# Minibinder mutants against a Pasteurellaceae antitermination protein

The target was an antitermination protein from Pasteurellaceae, or possibly one domain of it.

Target sequence: MRKDFGGLKLTEEQELWVKEWLYKWGAWIRSGRLDKRQVNIIGRLMQSVQPANPQDPICTDEEGLAISIVIDQFFASMDKELHFIVYGYYVNKMTTHRITTLLYDEIQPRLMRGVAGKMAHRKPSHRTVNRYVNERLDLANAIIHELLVKAFIVLRNGCQNAGNIKISY

Starting binder sequence: GEEEIRREAARMAAELQRELTREKDEEYEAALRRAGGAGDAELADIKFYYELTLAVVDAIVRVSYLLYLKRLRREARRRQ

Structure prediction before any mutation:
Amino acid sequence: MRKDFGGLKLTEEQELWVKEWLYKWGAWIRSGRLDKRQVNIIGRLMQSVQPANPQDPICTDEEGLAISIVIDQFFASMDKELHFIVYGYYVNKMTTHRITTLLYDEIQPRLMRGVAGKMAHRKPSHRTVNRYVNERLDLANAIIHELLVKAFIVLRNGCQNAGNIKISY
Amino acid sequence: GEEEIRREAARMAAELQRELTREKDEEYEAALRRAGGAGDAELADIKFYYELTLAVVDAIVRVSYLLYLKRLRREARRRQ
């Protein structure tokens, strides 16, 4: 089922395309191929990065840098929570359940007067937060699809190797 | 009506686009000044970064337009 985020909809083919690029991008970051002193693209939101699996496909350095630049610039200004979710899921390979738990634990219960006048601490259930996380990730994929299409046009124009990149329809 | 809401959201998005583009143009010009006398590779990196930044501005403006529409529609409902 596709979600409508105010005109940001992906077909199944577009969703597969962006996920495949983001999996390669995450693997590229985990590989540690770029000198950390030259690239501060990995956000501090990631506390640890799992070691790269040598069999995981990675993007090129030019692709990885371009993807990192557009993702970090967009999400740092527009939505830091979503920035955390994107890195957690694609770079640190966290499940949505693990991301949900981290967000759920940060939510402070608030005292509310319930039925019969008793005060009780309330916050959204873990299931509700997980639904929220999945919806946020879907939104992120739709936004990132647009970012990657534009980034790959820039790469193609400025780099001969980038001319072989398949751009999503 | 809906036409007025779309027109106002478009005006807000156009203003945002002008502001962000000016800021990125200024950042690009500043980067070129700092790199005065730099080799071709550094200048190409500065241009590459600038072009990616413009692509980000375009995406921010489009997403912001959609958020403006959502806000204006919500405000219109509250008045009814």

All structures and binding effects described here were computed rather than measured, so experiments might show something different.

## 1. Y49Q

Y49Q was predicted to leave the binder holding the target less tightly than the parent sequence (the best design so far, here the starting one). On binder helix 2, Y49 had rested against target I69 and hydrogen-bonded to target Q73. The mutant could not be placed reliably on the target. Glutamine can also form hydrogen bonds, so the missing ingredient may have been tyrosine's reach or its flat packing surface.

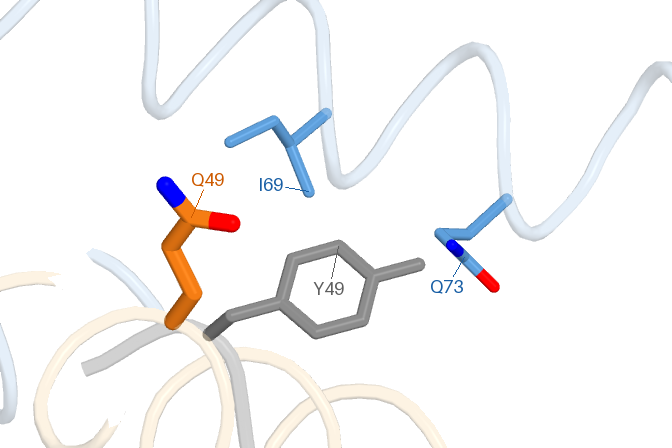
Y49Q beside target I69 and Q73, with the old side chain in gray, the new one in orange and target residues in blue. The close-ups each come from a single predicted structure, whose polar contacts are dashed; the text goes by what most predictions agree on, which may be fewer bonds.

## 2. R62I

The R62I mutant lost predicted affinity. R62, on binder helix 2, had formed a salt bridge with target E146, which isoleucine cannot make. The mutant's position on the target was uncertain, but one possible cost was trading that bridge for a wholly nonpolar side chain beside a charged patch.

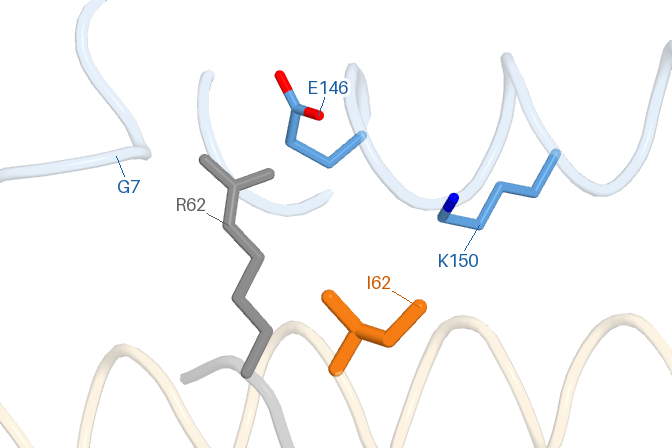
R62I with target G7, E146 and K150.

## 3. L66M

With L66M, modelled binding to the target dropped. L66, farther along binder helix 2, had lain against G6 and L8 in the target's N-terminal loop. No dependable arrangement emerged for the mutant. Methionine is also hydrophobic, but its flexible, unbranched chain may have supported the loop less well.

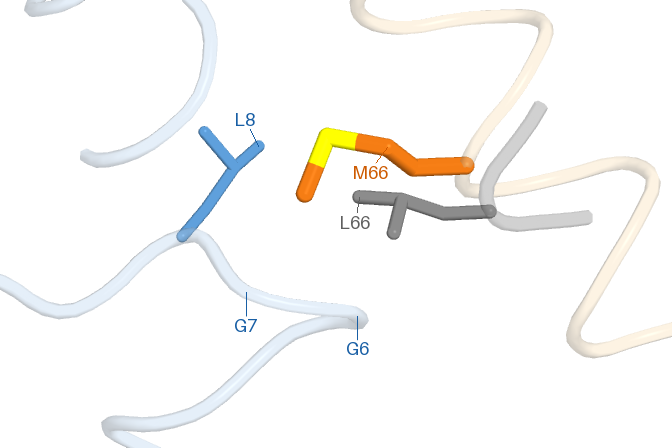
L66M with target G6, G7 and L8.

## 4. F48I

Swapping in F48I produced a far stronger predicted binder, which became the parent sequence. F48, on binder helix 2, had contacted target V154 and L155, whereas I48 met target G158. At the other end of the interface, binder V63 gained target M78, and binder L66 exchanged target L8 for F5. These distant changes suggested that removing the bulky ring let the whole helix settle differently.

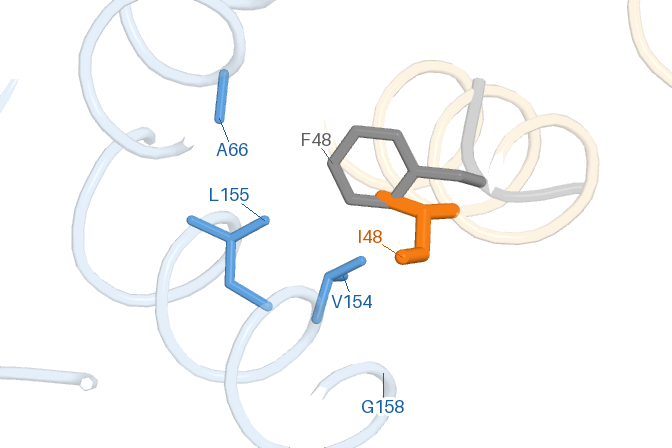
F48I with target A66, V154, L155 and G158.

## 5. V56L

In the predictions, V56L left the binder gripping the target far less tightly than the F48I parent sequence. V56 had sat in the middle of the binding face of helix 2, against target V70, Q73 and F74. The mutant had no well-defined placement. Leucine reaches farther than valine and probably overfilled an already snug site.

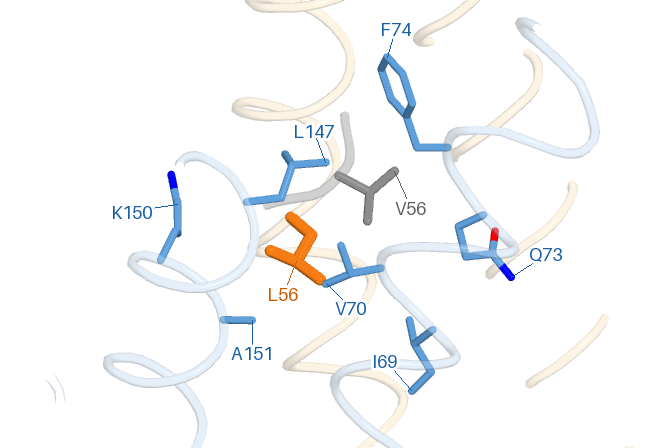
V56L with target I69, V70, Q73, F74, L147, K150 and A151.

## 6. K24R

The K24R mutant lost a great deal of computed affinity. K24, on binder helix 1, had only grazed target Q73, and arginine kept its positive charge. The mutant complex was too uncertain to interpret, and the original contact did not explain so large a loss.

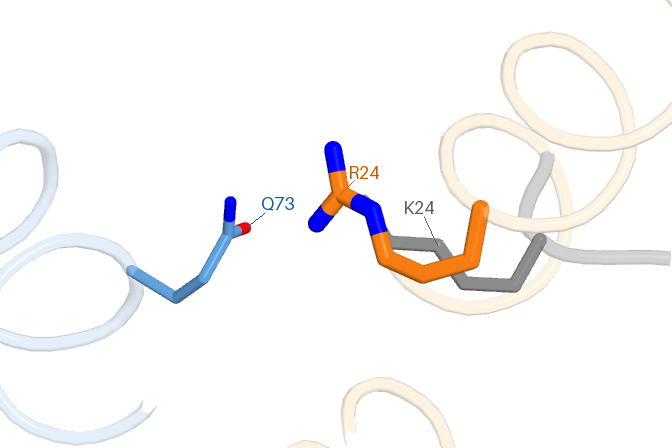
K24R with target Q73.

## 7. E51I

Given E51I, predicted binding fell sharply. E51, on binder helix 2, had leaned on target V154, and no trustworthy contacts could be assigned to its replacement. Isoleucine might seem a natural partner for valine, but glutamate offers a slender stem for packing and a charged tip that can face water. A branched, nonpolar side chain may have served that dual role poorly.

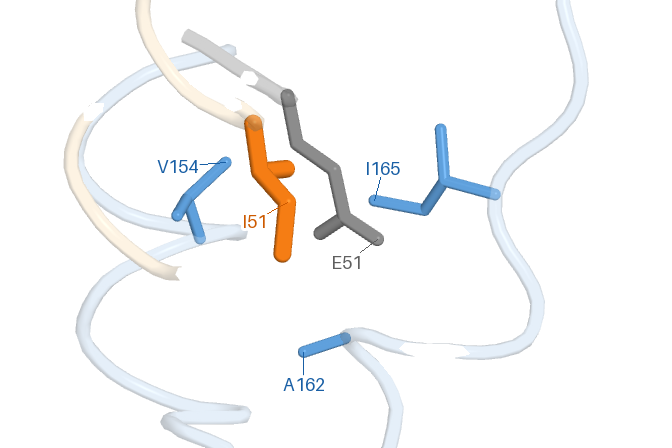
E51I with target V154, A162 and I165.

## 8. L52V

With L52V swapped in, the design ended up a much weaker binder in the model. L52, on binder helix 2, had nestled among target A66, I69 and V70 on one side and A151 and V154 on the other. The mutant's binding mode was unresolved. Valine is shorter and probably could not span this hydrophobic pocket between the target's helices.

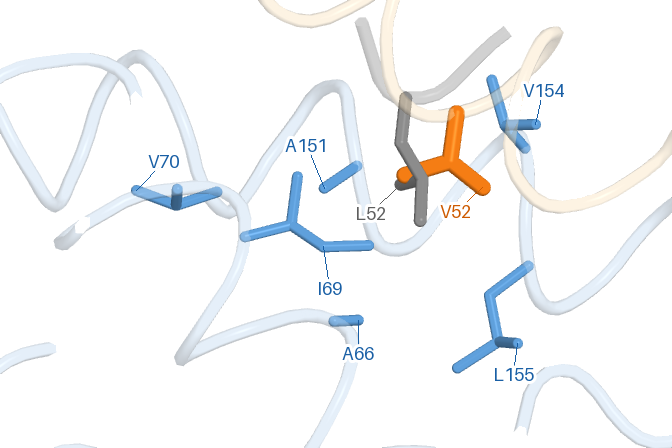
L52V with target A66, I69, V70, A151, V154 and L155.

## 9. R62T

R62T was predicted to leave the binder holding the target more tightly, and the parent sequence became F48I+R62T. In the previous parent, binder R62 had paired with target E146 but also lain near the like charge of target K150. T62 made no persistent target contact, while binder V63 gained target I143 and binder L66 regained target L8.

Relief of repulsion may have outweighed the lost salt bridge. Isoleucine had also removed the charge and fared worse, so threonine's smaller size and polarity may have mattered too. However, R62I was tested without F48I, so the comparison was indirect.

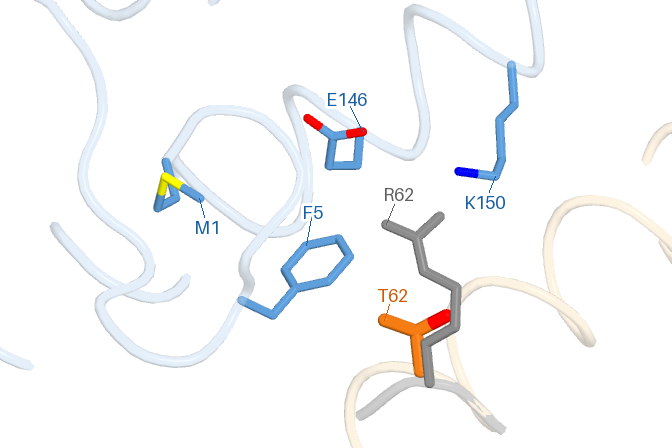
R62T with target M1, F5, E146 and K150.

## 10. I48W

The I48W mutant suffered a large loss of predicted affinity. Binder I48 had fitted against target G158, where the lack of a side chain allows a close approach. The model found no convincing fit for the mutant. Since phenylalanine had also been much poorer than isoleucine, this site seemed to have little room for an aromatic ring.

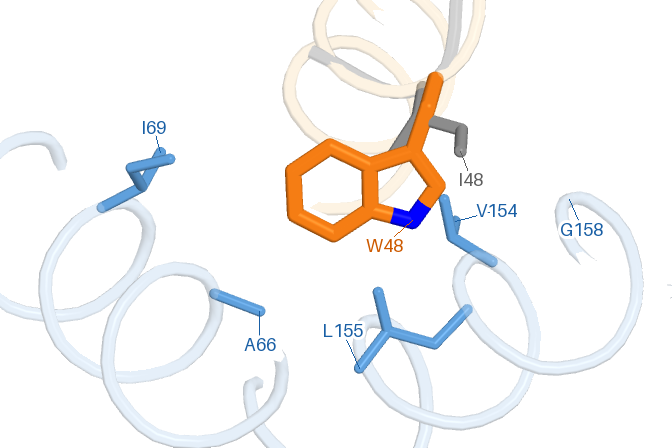
I48W laid onto the earlier design's pose, with target A66, I69, V154, L155 and G158.

## 11. D58F

Computed binding dropped steeply with D58F. D58, on binder helix 2, had lain alongside target K150 and formed a salt bridge with it. Where the mutant would sit was unclear. Phenylalanine cannot supply a negative charge, so the substitution probably deprived the lysine of its partner while adding nonpolar bulk at a polar spot.

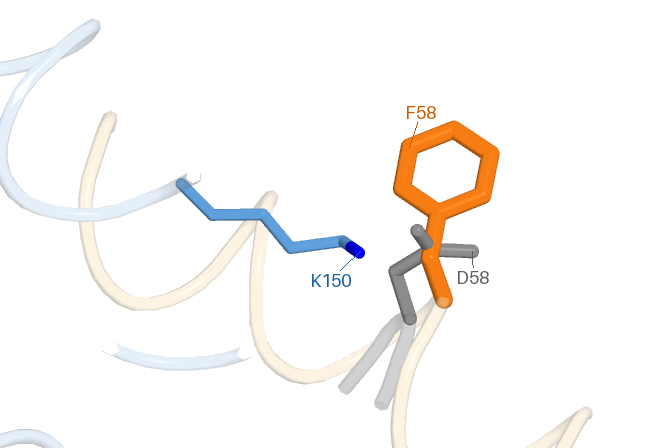
D58F laid onto the earlier design's pose, with target K150.

## 12. I48S

Putting in I48S gave a far weaker predicted binder. The contact between binder I48 and target G158 had no reliable counterpart in the mutant, whose placement was doubtful. Small, polar serine probably offered too little hydrophobic surface. Taken with phenylalanine and tryptophan, this pointed to a preference for a medium-sized aliphatic side chain.

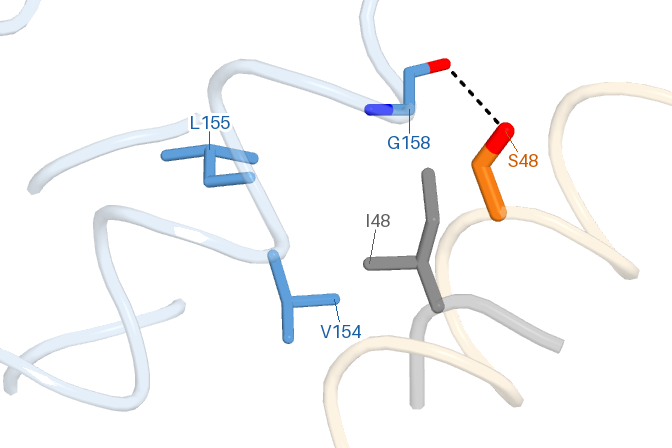
I48S with target V154, L155 and G158.

## 13. S64M

According to the model, S64M left the binder attached far less tightly. S64, on binder helix 2, had made only glancing contact with target M78. A longer hydrophobic side chain could in principle have extended that contact, but no credible complex resulted. Crowding was one possibility, although the contacts did not establish a cause.

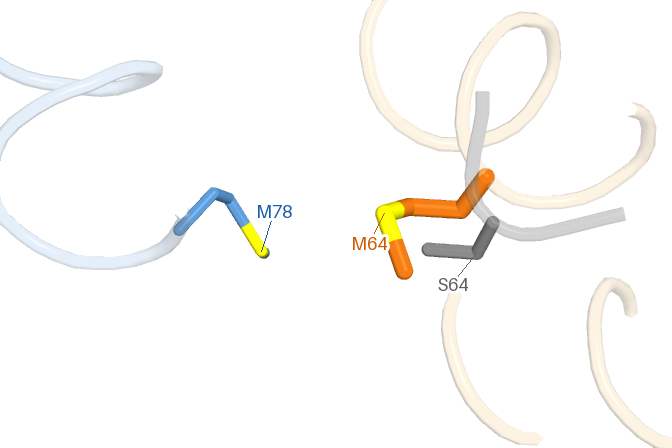
S64M with target M78.

## 14. K47T

The K47T mutant roughly kept its predicted affinity and was not carried forward. Neither lysine nor threonine at this position on binder helix 2 engaged the target consistently, which probably explained the tolerance. Binder L66 lost its contact with target L8 at no evident cost.

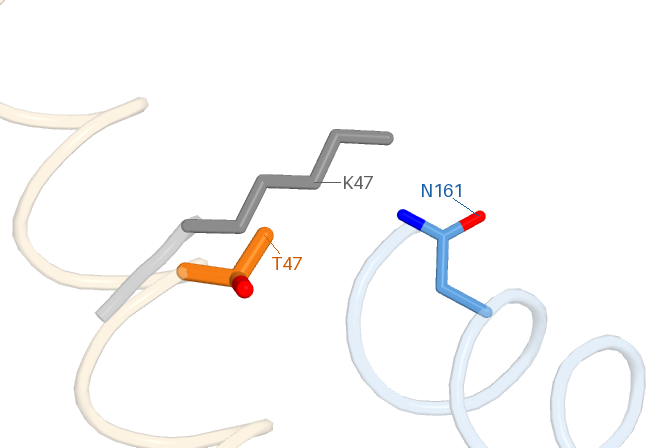
K47T with target N161.

## 15. A59V

Given A59V, predicted binding rose greatly, and the parent sequence became F48I+A59V+R62T. A59, on binder helix 2, had touched target F74 and L147. V59 kept both and also reached target E146 and K150, while binder L67 gained a contact with target F5. Valine's extra methyl groups probably filled space that alanine had left between the hydrophobic residues and the stems of the charged ones.

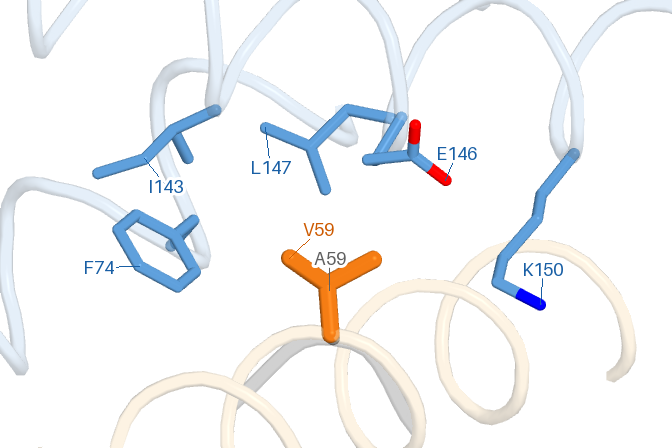
A59V with target F74, I143, E146, L147 and K150.

## 16. L52I

With L52I in place, the design came out a much weaker binder in the predictions. Binder I52 still met target A66 and V154 but lost leucine's contacts with I69, V70 and A151. Binder D58 also stopped packing against target K150, and binder V59 against target E146. Isoleucine matches leucine in size but, like valine, branches next to the backbone. The pocket therefore seemed to need leucine's shape, with its bulk farther out.

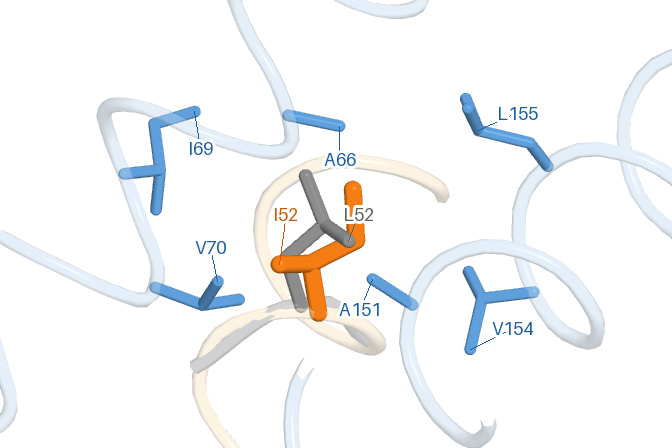
L52I with target A66, I69, V70, A151, V154 and L155.

## 17. T53S

T53S was predicted to leave the binder holding the target about as tightly, and the parent sequence retained threonine. T53, on binder helix 2, had only brushed target Q73 in this parent, whereas S53 hydrogen-bonded to it. Such a bond competes with bonds to water, which may be why it brought no clear benefit.

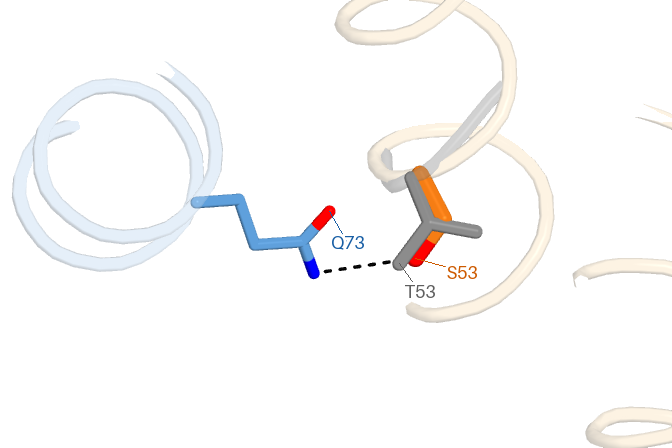
T53S with target Q73.

## 18. E51R

The E51R mutant lost modelled affinity and was not kept. Binder R51 rested against target V154 as glutamate had, and binder T53 gained a hydrogen bond to target Q73, so the contacts did not account for the decline. With isoleucine also disfavored here, glutamate's negative charge may have mattered, though no salt bridge was seen.

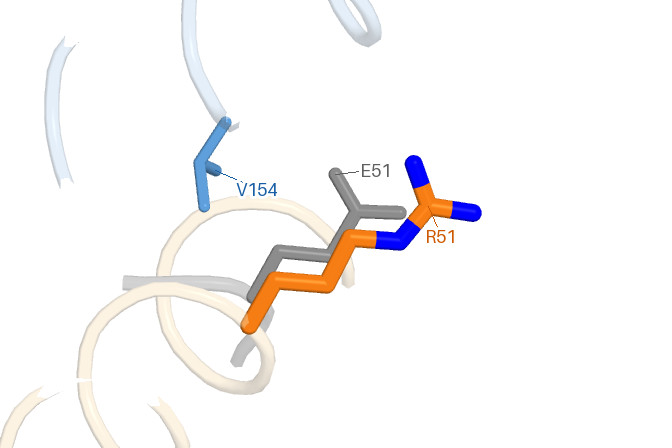
E51R with target V154.

## Final design

The best design overall was F48I+A59V+R62T, which was predicted to bind far better than the starting binder and had a confidently modelled interface.

Final binder sequence: GEEEIRREAARMAAELQRELTREKDEEYEAALRRAGGAGDAELADIKIYYELTLAVVDVIVTVSYLLYLKRLRREARRRQ

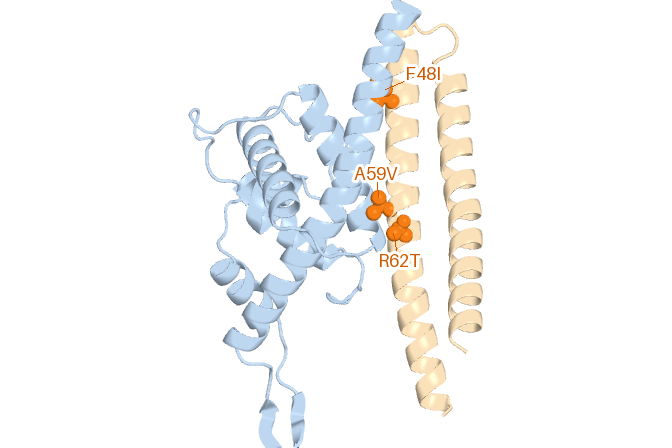
The whole final complex, with the target in pale blue, the binder in pale orange and the side chains changed by F48I+A59V+R62T as orange spheres.

## What the target wanted from a binder

The predictions favored a helix with a closely fitted hydrophobic face. On the binder, that meant a medium-sized aliphatic I48 against target G158, an aromatic Y49 meeting target I69 and Q73, and L52 reaching into the pocket around target V70 and A151. Compact valines suited positions 56 and 59, both beside target F74. Binder I60 and V63 continued the face over target F74 and M78, and binder L66 and L67 met the target's N-terminal loop. Of these last residues only L66 was varied, and leucine was preferred to methionine.

Among the binder's polar positions, the predictions favored glutamate at 51, aspartate at 58 to pair with target K150, and a small, neutral threonine at 62 in place of a positive charge near that lysine. Positions 47 and 53 tolerated the small polar replacements tried.

The changes to avoid, by these predictions, were aromatic rings or serine at 48, glutamine at 49, branching next to the backbone at 52, extra length at 56, and bulky hydrophobic replacements at 51, 58, 62 or 64. Arginine was also disfavored at 24 and 51, for unclear reasons. Chemical similarity was a poor guide, and added bulk helped only at 59, where the target appeared to have room for it.